A strand edge beside a helix poses a mixed chemical problem for a binder. Exposed backbone amides and carbonyls need hydrogen-bond partners, nonpolar side chains need cover from water, and charged groups must be paired or left solvated. Such a site was the subject here, on a dynein light chain from Opisthorchiidae, and the binder was a 126-residue nanobody. No binding measurements lie behind this account, and every structure and effect described was predicted by computation.

Target: MSEETQQRAVVKSAVMSEEMLNEAIYISADVVKKHKKQKKIAEEVKKAMDKKYGPTWHCVVGKDYGSFVTFDAKNLLFFYLDDQAILLFKRG

Starting nanobody: DVQLVESGGGLVQAGGSLRLSCAASGFTFSSSNMYWGRQAPGKGREWVSGIRASGGSTAYASSVKGRFTISRDNAKNTLYLQMNNLKPEDTALYYCVKNAIPPGVLLENLLYNSYWGQGTQVTVSS

The two are predicted to dock like this:
């Protein structure tokens, strides 16, 4: 793994199992390396979470925003990956 | 089997220094980001510092920045924490920590799904 692709993660809010939290960060980090447009990042993270944990996940990617959502129990994560704020939650 | 064995704790007066060590085995140390955590009496576990697998990038909690230095020796599978200008509020059980987050991501504030050693006690008297 190249040191040039280092990312830094800061978890702001997590209502999620530790295993799922780590996997969500892993998925997000991989997607961010492959895509630069925020909408594409959100789409790919949501798709990967749906595939691994079942529907219906929602993902928002931006620089700086407030959010408040209703989510299914133990399925919420809000974190920064470098300068990208990523909100990820399951509802539906 | 992941093993993390901390040492170097002790009793020290405020303003003093200690150097903690962590001997690691049971995994590829040189490919893992490593962290120090601590737990003060009656409080929850706290992230203290992190270092990338290569040793080229570090991160610190604001409460210890400028006083503590994390380092590693990949040839010896050993993680270090140099603690200078110690304060009574640094009194805690200090843990060497490894987690499952990929080494390309340095986690800077929380340590979930992590393997924690048994810890080494640091007590700072006034």
């Amino acid at each position: 793994m190249s040191e040039e692709t280092q990312q830094r993660a800061v978890v702001k809010s997590a209502v999620m199992s530790e295993e799922m939290l780590n996997e969500a960060i892993y998925i997000s980090a991989d997607v961010v390396k492959k895509h630069k447009k925020q909408k594409k990042i959100a789409e790919e993270v949501k798709k990967a979470m749906d595939k691994k944990y079942g529907p219906t996940w929602h993902c928002v990617v931006g620089k700086d925003y407030g959010s408040f959502v209703t989510f299914d129990a133990k399925n919420l994560l809000f974190f920064y990956l470098d300068d990208q704020a990523i909100l990820l939650f399951k509802r539906g | 089997d992941v093993q993390l064995v901390e040492s170097g704790g002790g009793l020290v007066q405020a303003g003093g220094s200690l150097r903690l060590s962590c001997a690691a085995s049971g995994f590829t140390f040189s490919s893992s980001n490593m962290y120090w955590g601590r737990q003060a009496p009656g409080k929850g576990r706290e992230w203290v510092s992190g270092i990338r697998a290569s040793g080229g990038s570090t991160a610190y909690a604001s409460s210890v920045k400028g006083r503590f230095t994390i380092s590693r020796d990949n040839a010896k599978n050993t993680l270090y924490l140099q603690m200078n200008n110690l304060k009574p509020e640094d009194t805690a059980l200090y843990y060497c920590v490894k987690n499952a987050i990929p080494p390309g991501v340095l986690l800077e504030n929380l340590l979930y799904n992590s393997y924690w050693g048994q810890g080494t006690q640091v007590t700072v008297s006034s």

Numbering runs sequentially along each chain and follows no antibody scheme. The target offered a strand from Arg8 to Val11, led in by Gln6 and Gln7, and a helix bearing Glu18, Leu21, Asn22, Ile25 and Tyr26. The starting nanobody laid its CDR3 along the strand and against the helix, while CDR2 reached Gln6 and Arg8. Each design was made from, and compared with, the best design so far, called the parent. Apart from the target's Leu81, all residues numbered above 50 belong to the binder.

## Design 1: L107F/L110I/Y112E

In the parent's CDR3, Leu107 lay against target Ala9, Leu110 against Val11, and Tyr112 against Glu18 and Leu21. Replacing all three was predicted to be deleterious. No reliable binding geometry emerged, so the new contacts were unknown. Phenylalanine may have crowded the strand, but the edits could not be judged separately.

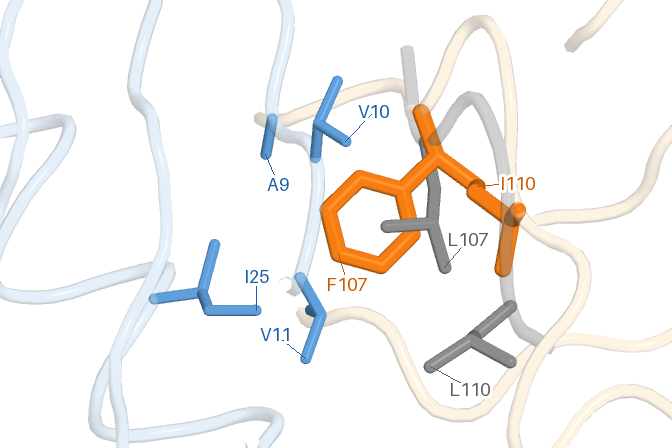
L107F and L110I near target Ala9, Val10, Val11 and Ile25, with old side chains gray, new ones orange and target residues blue. Dashes in these pictures mark polar contacts in a single prediction; the description keeps to bonds found in a majority of the models.

## Design 2: R52K/L106D

Arg52 in CDR2 touched and hydrogen-bonded to target Gln6, while Leu106 in CDR3 paired its backbone with Gln7 and Ala9. The prediction for this pair was deleterious, and the complex could not be modelled with confidence. Aspartate is a poor strand former and may have disturbed the pairing, although the lysine could also have contributed.

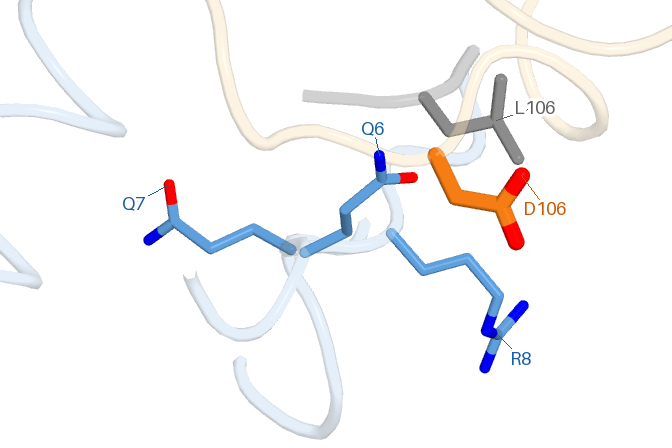
L106D beside target Gln6, Gln7 and Arg8.

## Design 3: R52K/N113T

The same lysine replaced Arg52, the partner of target Gln6, now alongside an edit at CDR3 Asn113, which rested on Glu18 and bonded to it through its backbone. This combination was predicted to be deleterious, leaving the pose uncertain. R52K was common to Designs 2 and 3, which made it a suspect without isolating it.

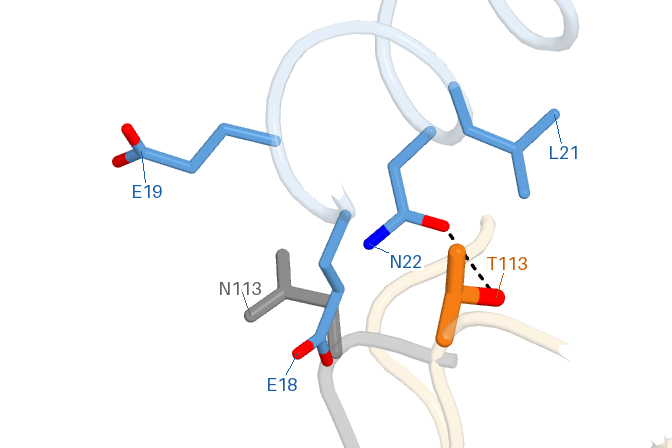
N113T with target Glu18, Glu19, Leu21 and Asn22.

## Design 4: I101F/E108Q

In CDR3, Ile101 contacted Asn22 and Ile25 on the target helix. Glu108 lay along target Arg8, formed a salt bridge with it, and paired its backbone with Ala9. The edits were predicted to be deleterious, and no dependable pose was found. Glutamine cannot form a salt bridge, a plausible cost, though the larger residue at 101 confounded that reading.

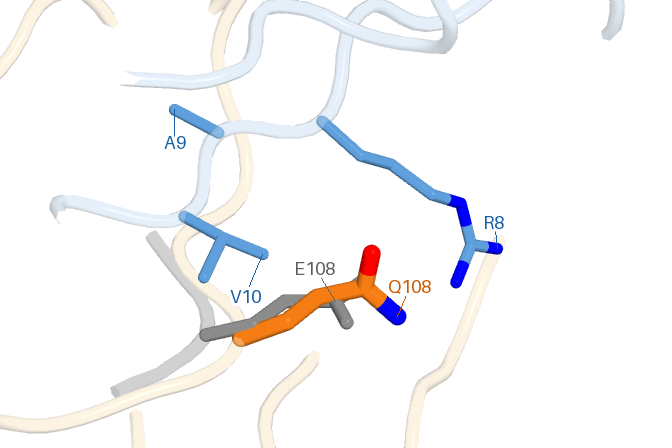
E108Q next to target Arg8, Ala9 and Val10.

## Design 5: S54R/L110F

Ser54 in CDR2 had no persistent contact with the target, whereas Leu110 in CDR3 touched Val11. Enlarging both was predicted to be deleterious. The binder's placement was too uncertain to read, and the old contacts offered no clear explanation.

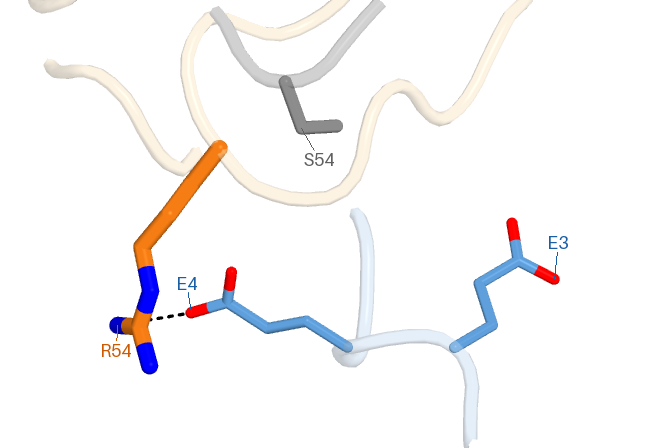
S54R with target Glu3 and Glu4.

## Design 6: S54D/N109S/L110F

The noncontacting Ser54 and the Val11 partner Leu110 were edited again, together with CDR3 Asn109, which touched target Val10 and hydrogen-bonded to the backbone of Val11. The net effect was predicted to be neutral, and the parent was kept.

Ser109 preserved the hydrogen bond and touched both valines, suggesting that another small polar residue could do this job. Neither Asp54 nor Phe110 engaged the target consistently, while the backbone of binder Thr58 gained a bond to Arg8. Phe110 was therefore tolerated in at least this setting.

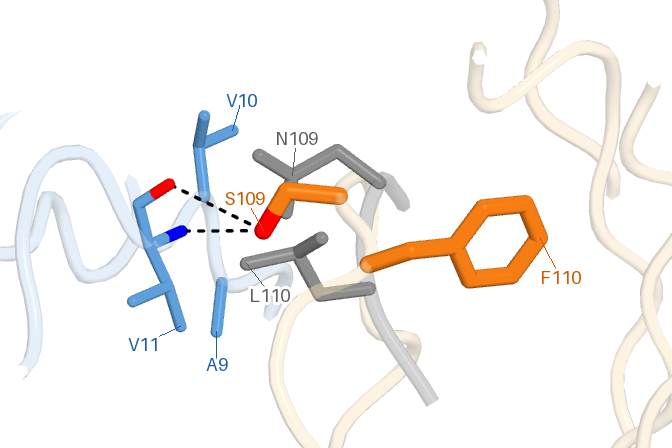
N109S and L110F along target Ala9, Val10 and Val11.

## Design 7: R52N/I101F

Arg52 had touched and hydrogen-bonded to target Gln6, and Ile101 had sat against Asn22 and Ile25. Changing them together was predicted to be beneficial, and this design became the parent.

Asn52 and Phe101 kept the same partners, and the Thr58 backbone bonded to target Arg8. A shorter, uncharged residue at 52 may have let CDR2 settle nearer that arginine with less repulsion, but neither edit was tested alone.

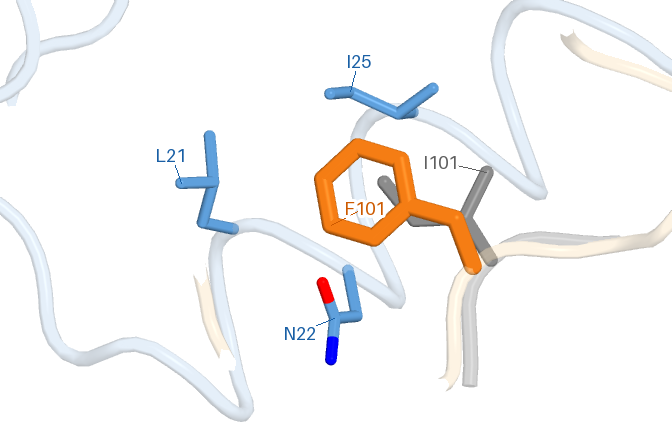
I101F facing target Leu21, Asn22 and Ile25.

## Design 8: G56Y/A59H

Both edits fell in CDR2, where Gly56 made no lasting target contact and Ala59 only grazed Arg8. They were predicted to be strongly deleterious, with no trustworthy model of the complex. The loop may have needed glycine's backbone freedom, or the rings may have obstructed its approach to the target.

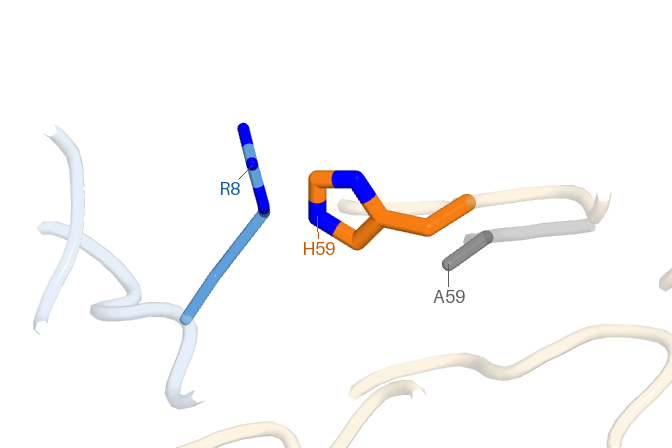
A59H near target Arg8.

## Design 9: F101I/L111I

This design restored isoleucine at 101, where phenylalanine had contacted target Asn22 and Ile25, and edited CDR3 Leu111, which had no regular partner. The result was predicted to be strongly beneficial. It became the parent, carrying Asn52, Ile101 and Ile111.

Ile101 touched Ile25, Ile111 now reached Val11, and binder Val105 gained contact with target Leu81. Compact, branched side chains seemed to fit the nonpolar surface between strand and helix, although the credit could not be divided. The reversal also suggested that Phe101 had not been essential to the earlier gain.

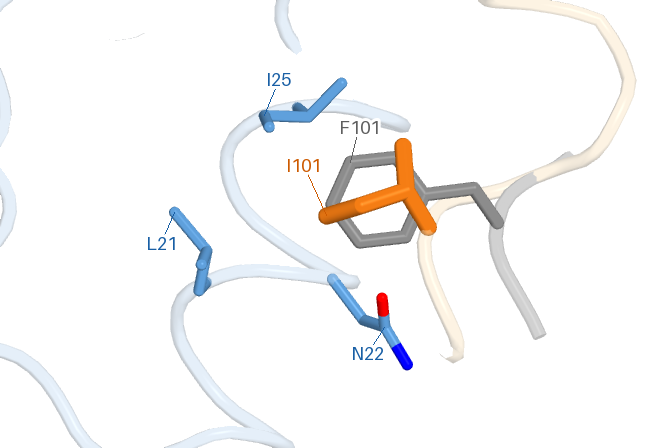
F101I against target Leu21, Asn22 and Ile25.

## Design 10: I101F/N113I

In the new parent, Ile101 met target Ile25 and Asn113 lay against Glu18. Substituting both was predicted to be strongly deleterious.

Phe101 spread across Leu21, Asn22 and Ile25, but Ile113 hardly reached Glu18, and binder Val105 lost Ala9. Binder Tyr112 gained contact with Glu18, and Ser114 a hydrogen bond to it, evidently without compensating. The ring may have displaced CDR3, or isoleucine may have suited the acidic surroundings poorly.

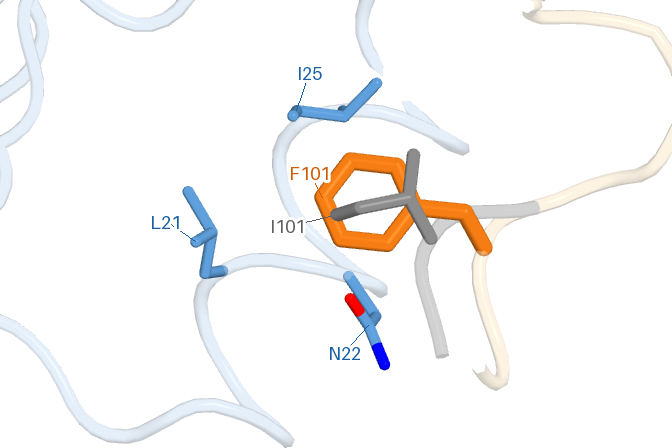
I101F beside target Leu21, Asn22 and Ile25.

## Design 11: N52H/V105Q

Asn52 touched and hydrogen-bonded to target Gln6, and CDR3 Val105 nestled among Ala9, Ile25 and Leu81. A strongly deleterious effect was predicted, and the pose became unreliable. Burying glutamine's amide among three aliphatic residues would carry a desolvation cost, making V105Q the likelier cause, though histidine was not excluded.

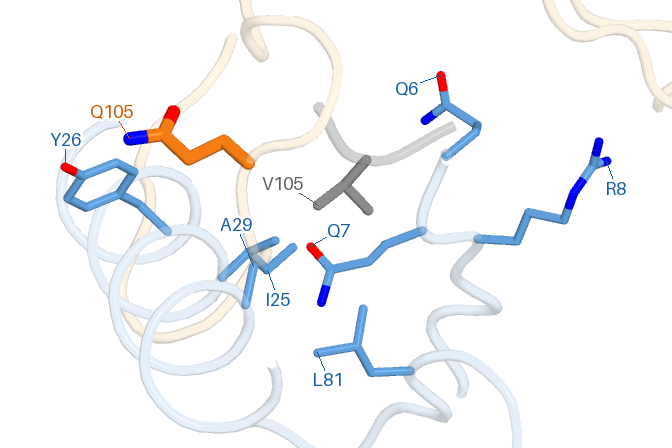
V105Q, overlaid on the parent's pose, with target Gln6, Gln7, Arg8, Ile25, Tyr26, Ala29 and Leu81.

## Design 12: N52S/A100P/Y112E

Asn52 held its hydrogen bond to target Gln6. In CDR3, Ala100 brushed Asn22, and Tyr112 hydrogen-bonded to the backbone of Met16. The three edits were predicted to be beneficial, and all were carried into the new parent.

Ser52 only skimmed Gln6, and Glu112 had no stable partner. Pro100, however, rested on Glu18 and bonded through its backbone to Asn22, while binder Pro102 gained Ile25 and Leu107 gained Val11. Proline may have stiffened the loop in a shape that fitted the helix, though it was not isolated. Y112E had also appeared in Design 1, showing how one edit could belong to combinations with opposite outcomes.

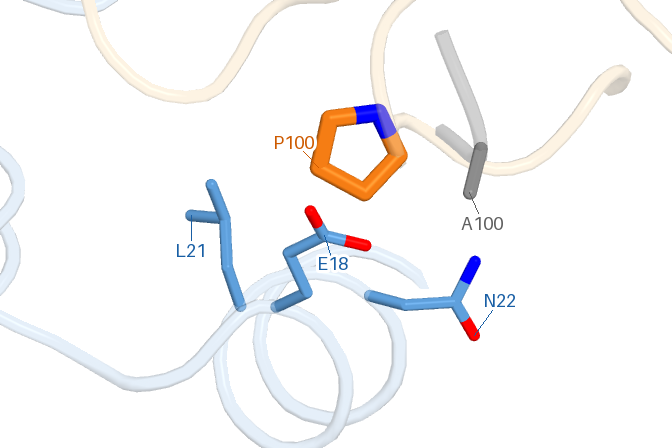
A100P with target Glu18, Leu21 and Asn22.

## Design 13: G104V/N109Y

The backbone of CDR3 Gly104 hydrogen-bonded to target Gln6, while Asn109 touched Val10 and bonded to the Val11 backbone. Adding bulk at both was predicted to be strongly deleterious, and no credible pose resulted. Gly104 followed two prolines, in a turn that may have required backbone angles unfavorable to valine. Tyrosine could also have disrupted the other end of the paired segment.

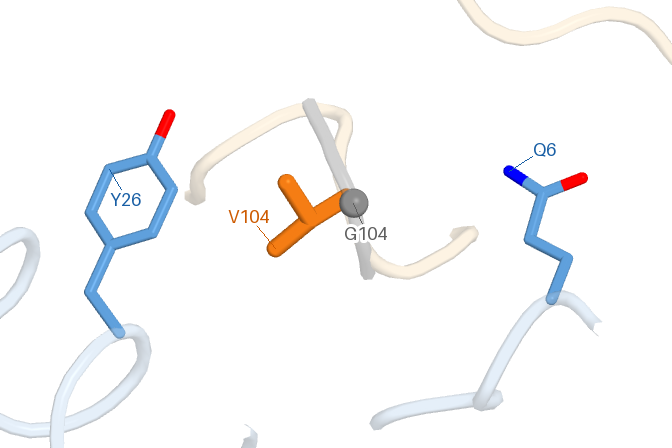
G104V near target Gln6 and Tyr26.

## Design 14: G104T/N109L

Threonine and leucine were tried at the same positions, replacing the glycine bonded to target Gln6 and the asparagine that met Val10 and Val11. These too were predicted to be strongly deleterious, again without a dependable geometry. Threonine shares valine's branching, and leucine has no side-chain hydrogen-bonding group, so both earlier explanations remained open.

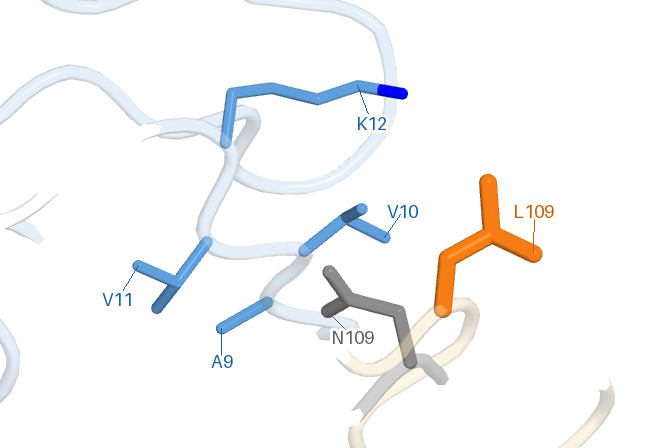
N109L beside target Ala9, Val10, Val11 and Lys12.

## Design 15: S52M/E108Q/N113E

Ser52 lightly touched target Gln6, Glu108 held the salt bridge to Arg8, and Asn113 contacted Leu21 and bonded to the Met16 backbone. This set was predicted to be deleterious.

Gln108 kept its contact with Arg8 and its backbone pairing with Ala9, but an ordinary hydrogen bond replaced the salt bridge. Glu113 lost the Met16 bond and lay against Leu21 and the like-charged Glu18. Met52 leaned on Gln6, which gained a bond from binder Ser57 and lost the one from Gly104. Poorer charge matching at 108 and 113 was a reasonable explanation.

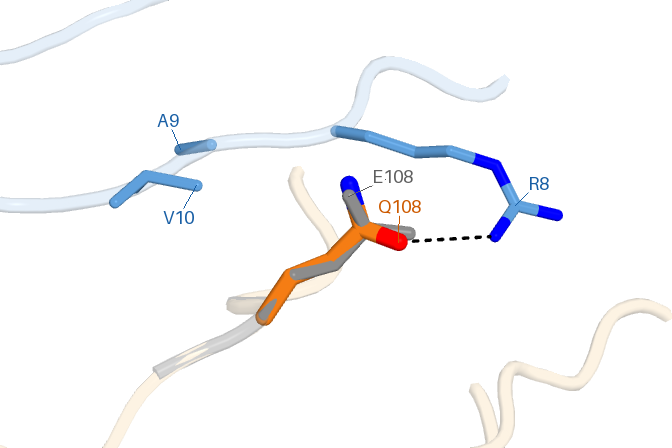
E108Q alongside target Arg8, Ala9 and Val10.

## Design 16: S52T/N109Y/I111L

Ser52 sat at the fringe of target Gln6, Asn109 touched Val10 and bonded to the Val11 backbone, and Ile111 covered Val11. The prediction was strongly deleterious, and the binder moved on the target.

Thr52 contacted Gln6, Tyr109 touched Val11 without the hydrogen bond, and Leu111 lay against Glu18 instead. Binder Ile101, Pro103 and Glu108 found new contacts, but Ser57 lost Gln6, Thr58 lost Arg8, and Pro100 lost Glu18. Tyrosine may have been too large for the strand edge, consistent with the neutral outcome when 109 was serine.

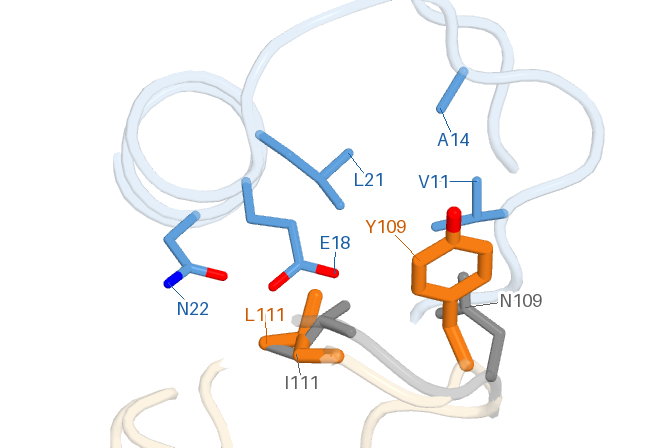
N109Y and I111L, with the parent binder overlaid on this design's pose, near target Val11, Ala14, Glu18, Leu21 and Asn22.

## Design 17: T58F/P100S/I101W

CDR2 Thr58 bonded through its backbone to target Arg8. Pro100 touched Glu18 and bonded to Asn22, and Ile101 contacted Leu21 and Ile25. Replacing them was predicted to be strongly deleterious.

Phe58 retained the backbone bond, but Ser100 made only glancing contact with Glu18, Asn22 and Tyr26. Trp101 spanned Ala9, Val11, Asn22 and Ile25, while binder Pro102, Val105 and Leu107 lost Asn22, Ala9 and Val11, respectively. The indole appeared to take surface from its neighbors, and losing proline may have loosened the loop further.

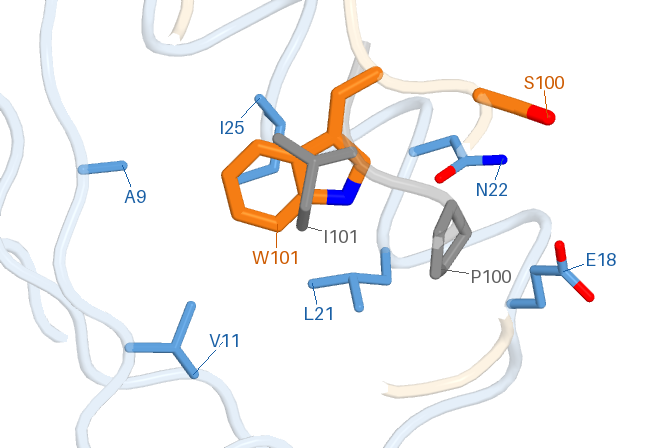
I101W and P100S with target Ala9, Val11, Glu18, Leu21, Asn22 and Ile25.

## Design 18: G104R/L107N

Gly104 supplied a backbone bond to target Gln6, and Leu107 covered Ala9 and Val11. These edits were predicted to be strongly deleterious, and the binder could not be placed reliably. Arginine may have strained the turn, while asparagine would have offered poor cover for a nonpolar patch.

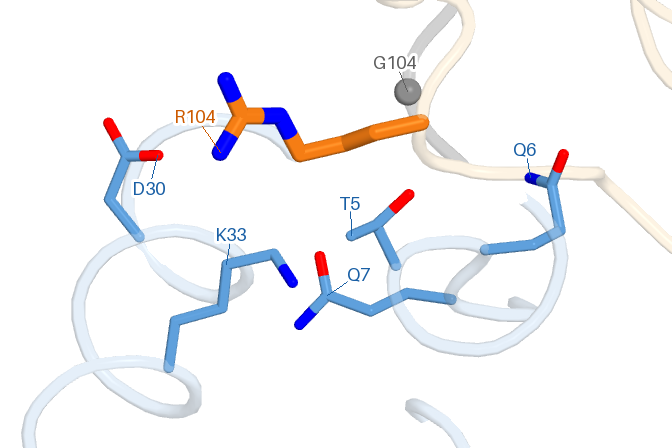
G104R with target Thr5, Gln6, Gln7, Asp30 and Lys33.

## Design 19: I101R/G104D

Charges replaced Ile101, which lay on target Leu21 and Ile25, and Gly104, whose backbone bonded to Gln6. The pair was predicted to be strongly deleterious.

In a displaced pose, Arg101 formed a salt bridge with target Glu23, and Asp104 formed one with Lys33. Binder Val105 reached Arg8, but Pro100 lost its bond to Asn22, and Pro102 left Asn22 and Ile25. Exposed ion pairs apparently could not repay the lost fit against the helix.

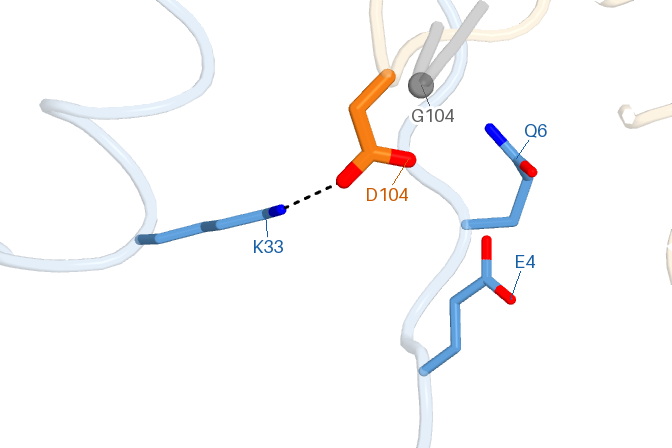
G104D near target Glu4, Gln6 and Lys33.

## What the predictions favored

Design 12 was the best overall. It differed from the start by R52S/A100P/L111I/Y112E, a set predicted to be strongly beneficial, and its interface was modelled with confidence.

Final nanobody: DVQLVESGGGLVQAGGSLRLSCAASGFTFSSSNMYWGRQAPGKGREWVSGISASGGSTAYASSVKGRFTISRDNAKNTLYLQMNNLKPEDTALYYCVKNPIPPGVLLENLIENSYWGQGTQVTVSS

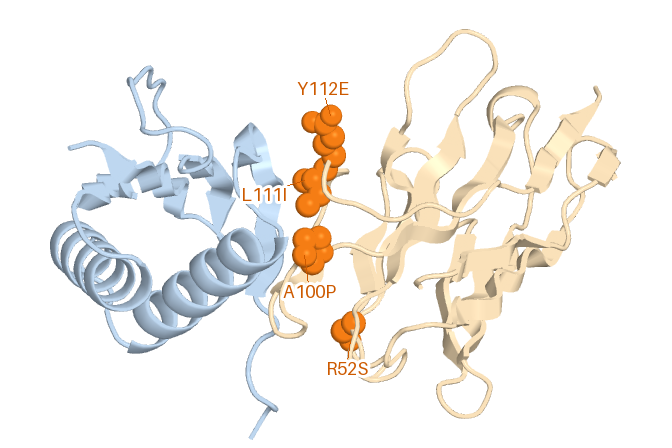
The whole final complex, with the target pale blue, the binder pale orange and side chains that differ from the start as orange spheres.

Because edits always came in groups, preferences at single positions remained inferences. Along the target strand, the predictions favored backbone pairing from binder Leu106 and Glu108 to Gln7 and Ala9, with glutamate also matching the charge of Arg8. They favored glycine at 104 and a small polar residue at 109, asparagine or serine, able to bond to the Val11 backbone.

Between strand and helix, the favored side chains were aliphatic: binder Ile101 on target Leu21 and Ile25, Val105 among Ala9, Ile25 and Leu81, Leu107 over Ala9 and Val11, and Ile111 on Val11. Binder Pro100 and Pro102 fitted the helix, uncharged Asn113 bonded to the Met16 backbone, and Tyr115 bonded to Glu18. In CDR2, Ser57 met Gln6 and the Thr58 backbone held Arg8, with asparagine or serine favored at 52.

The predictions argued against replacing Gly104, putting polar or charged groups at 101, 105 or 107, adding bulk at 56, 59 or 109, and removing the charge at 108. Phenylalanine at 101 had a mixed history, and the best designs used isoleucine. Overall, they favored a well-paired backbone and snug aliphatic packing over larger side chains that reached more of the target.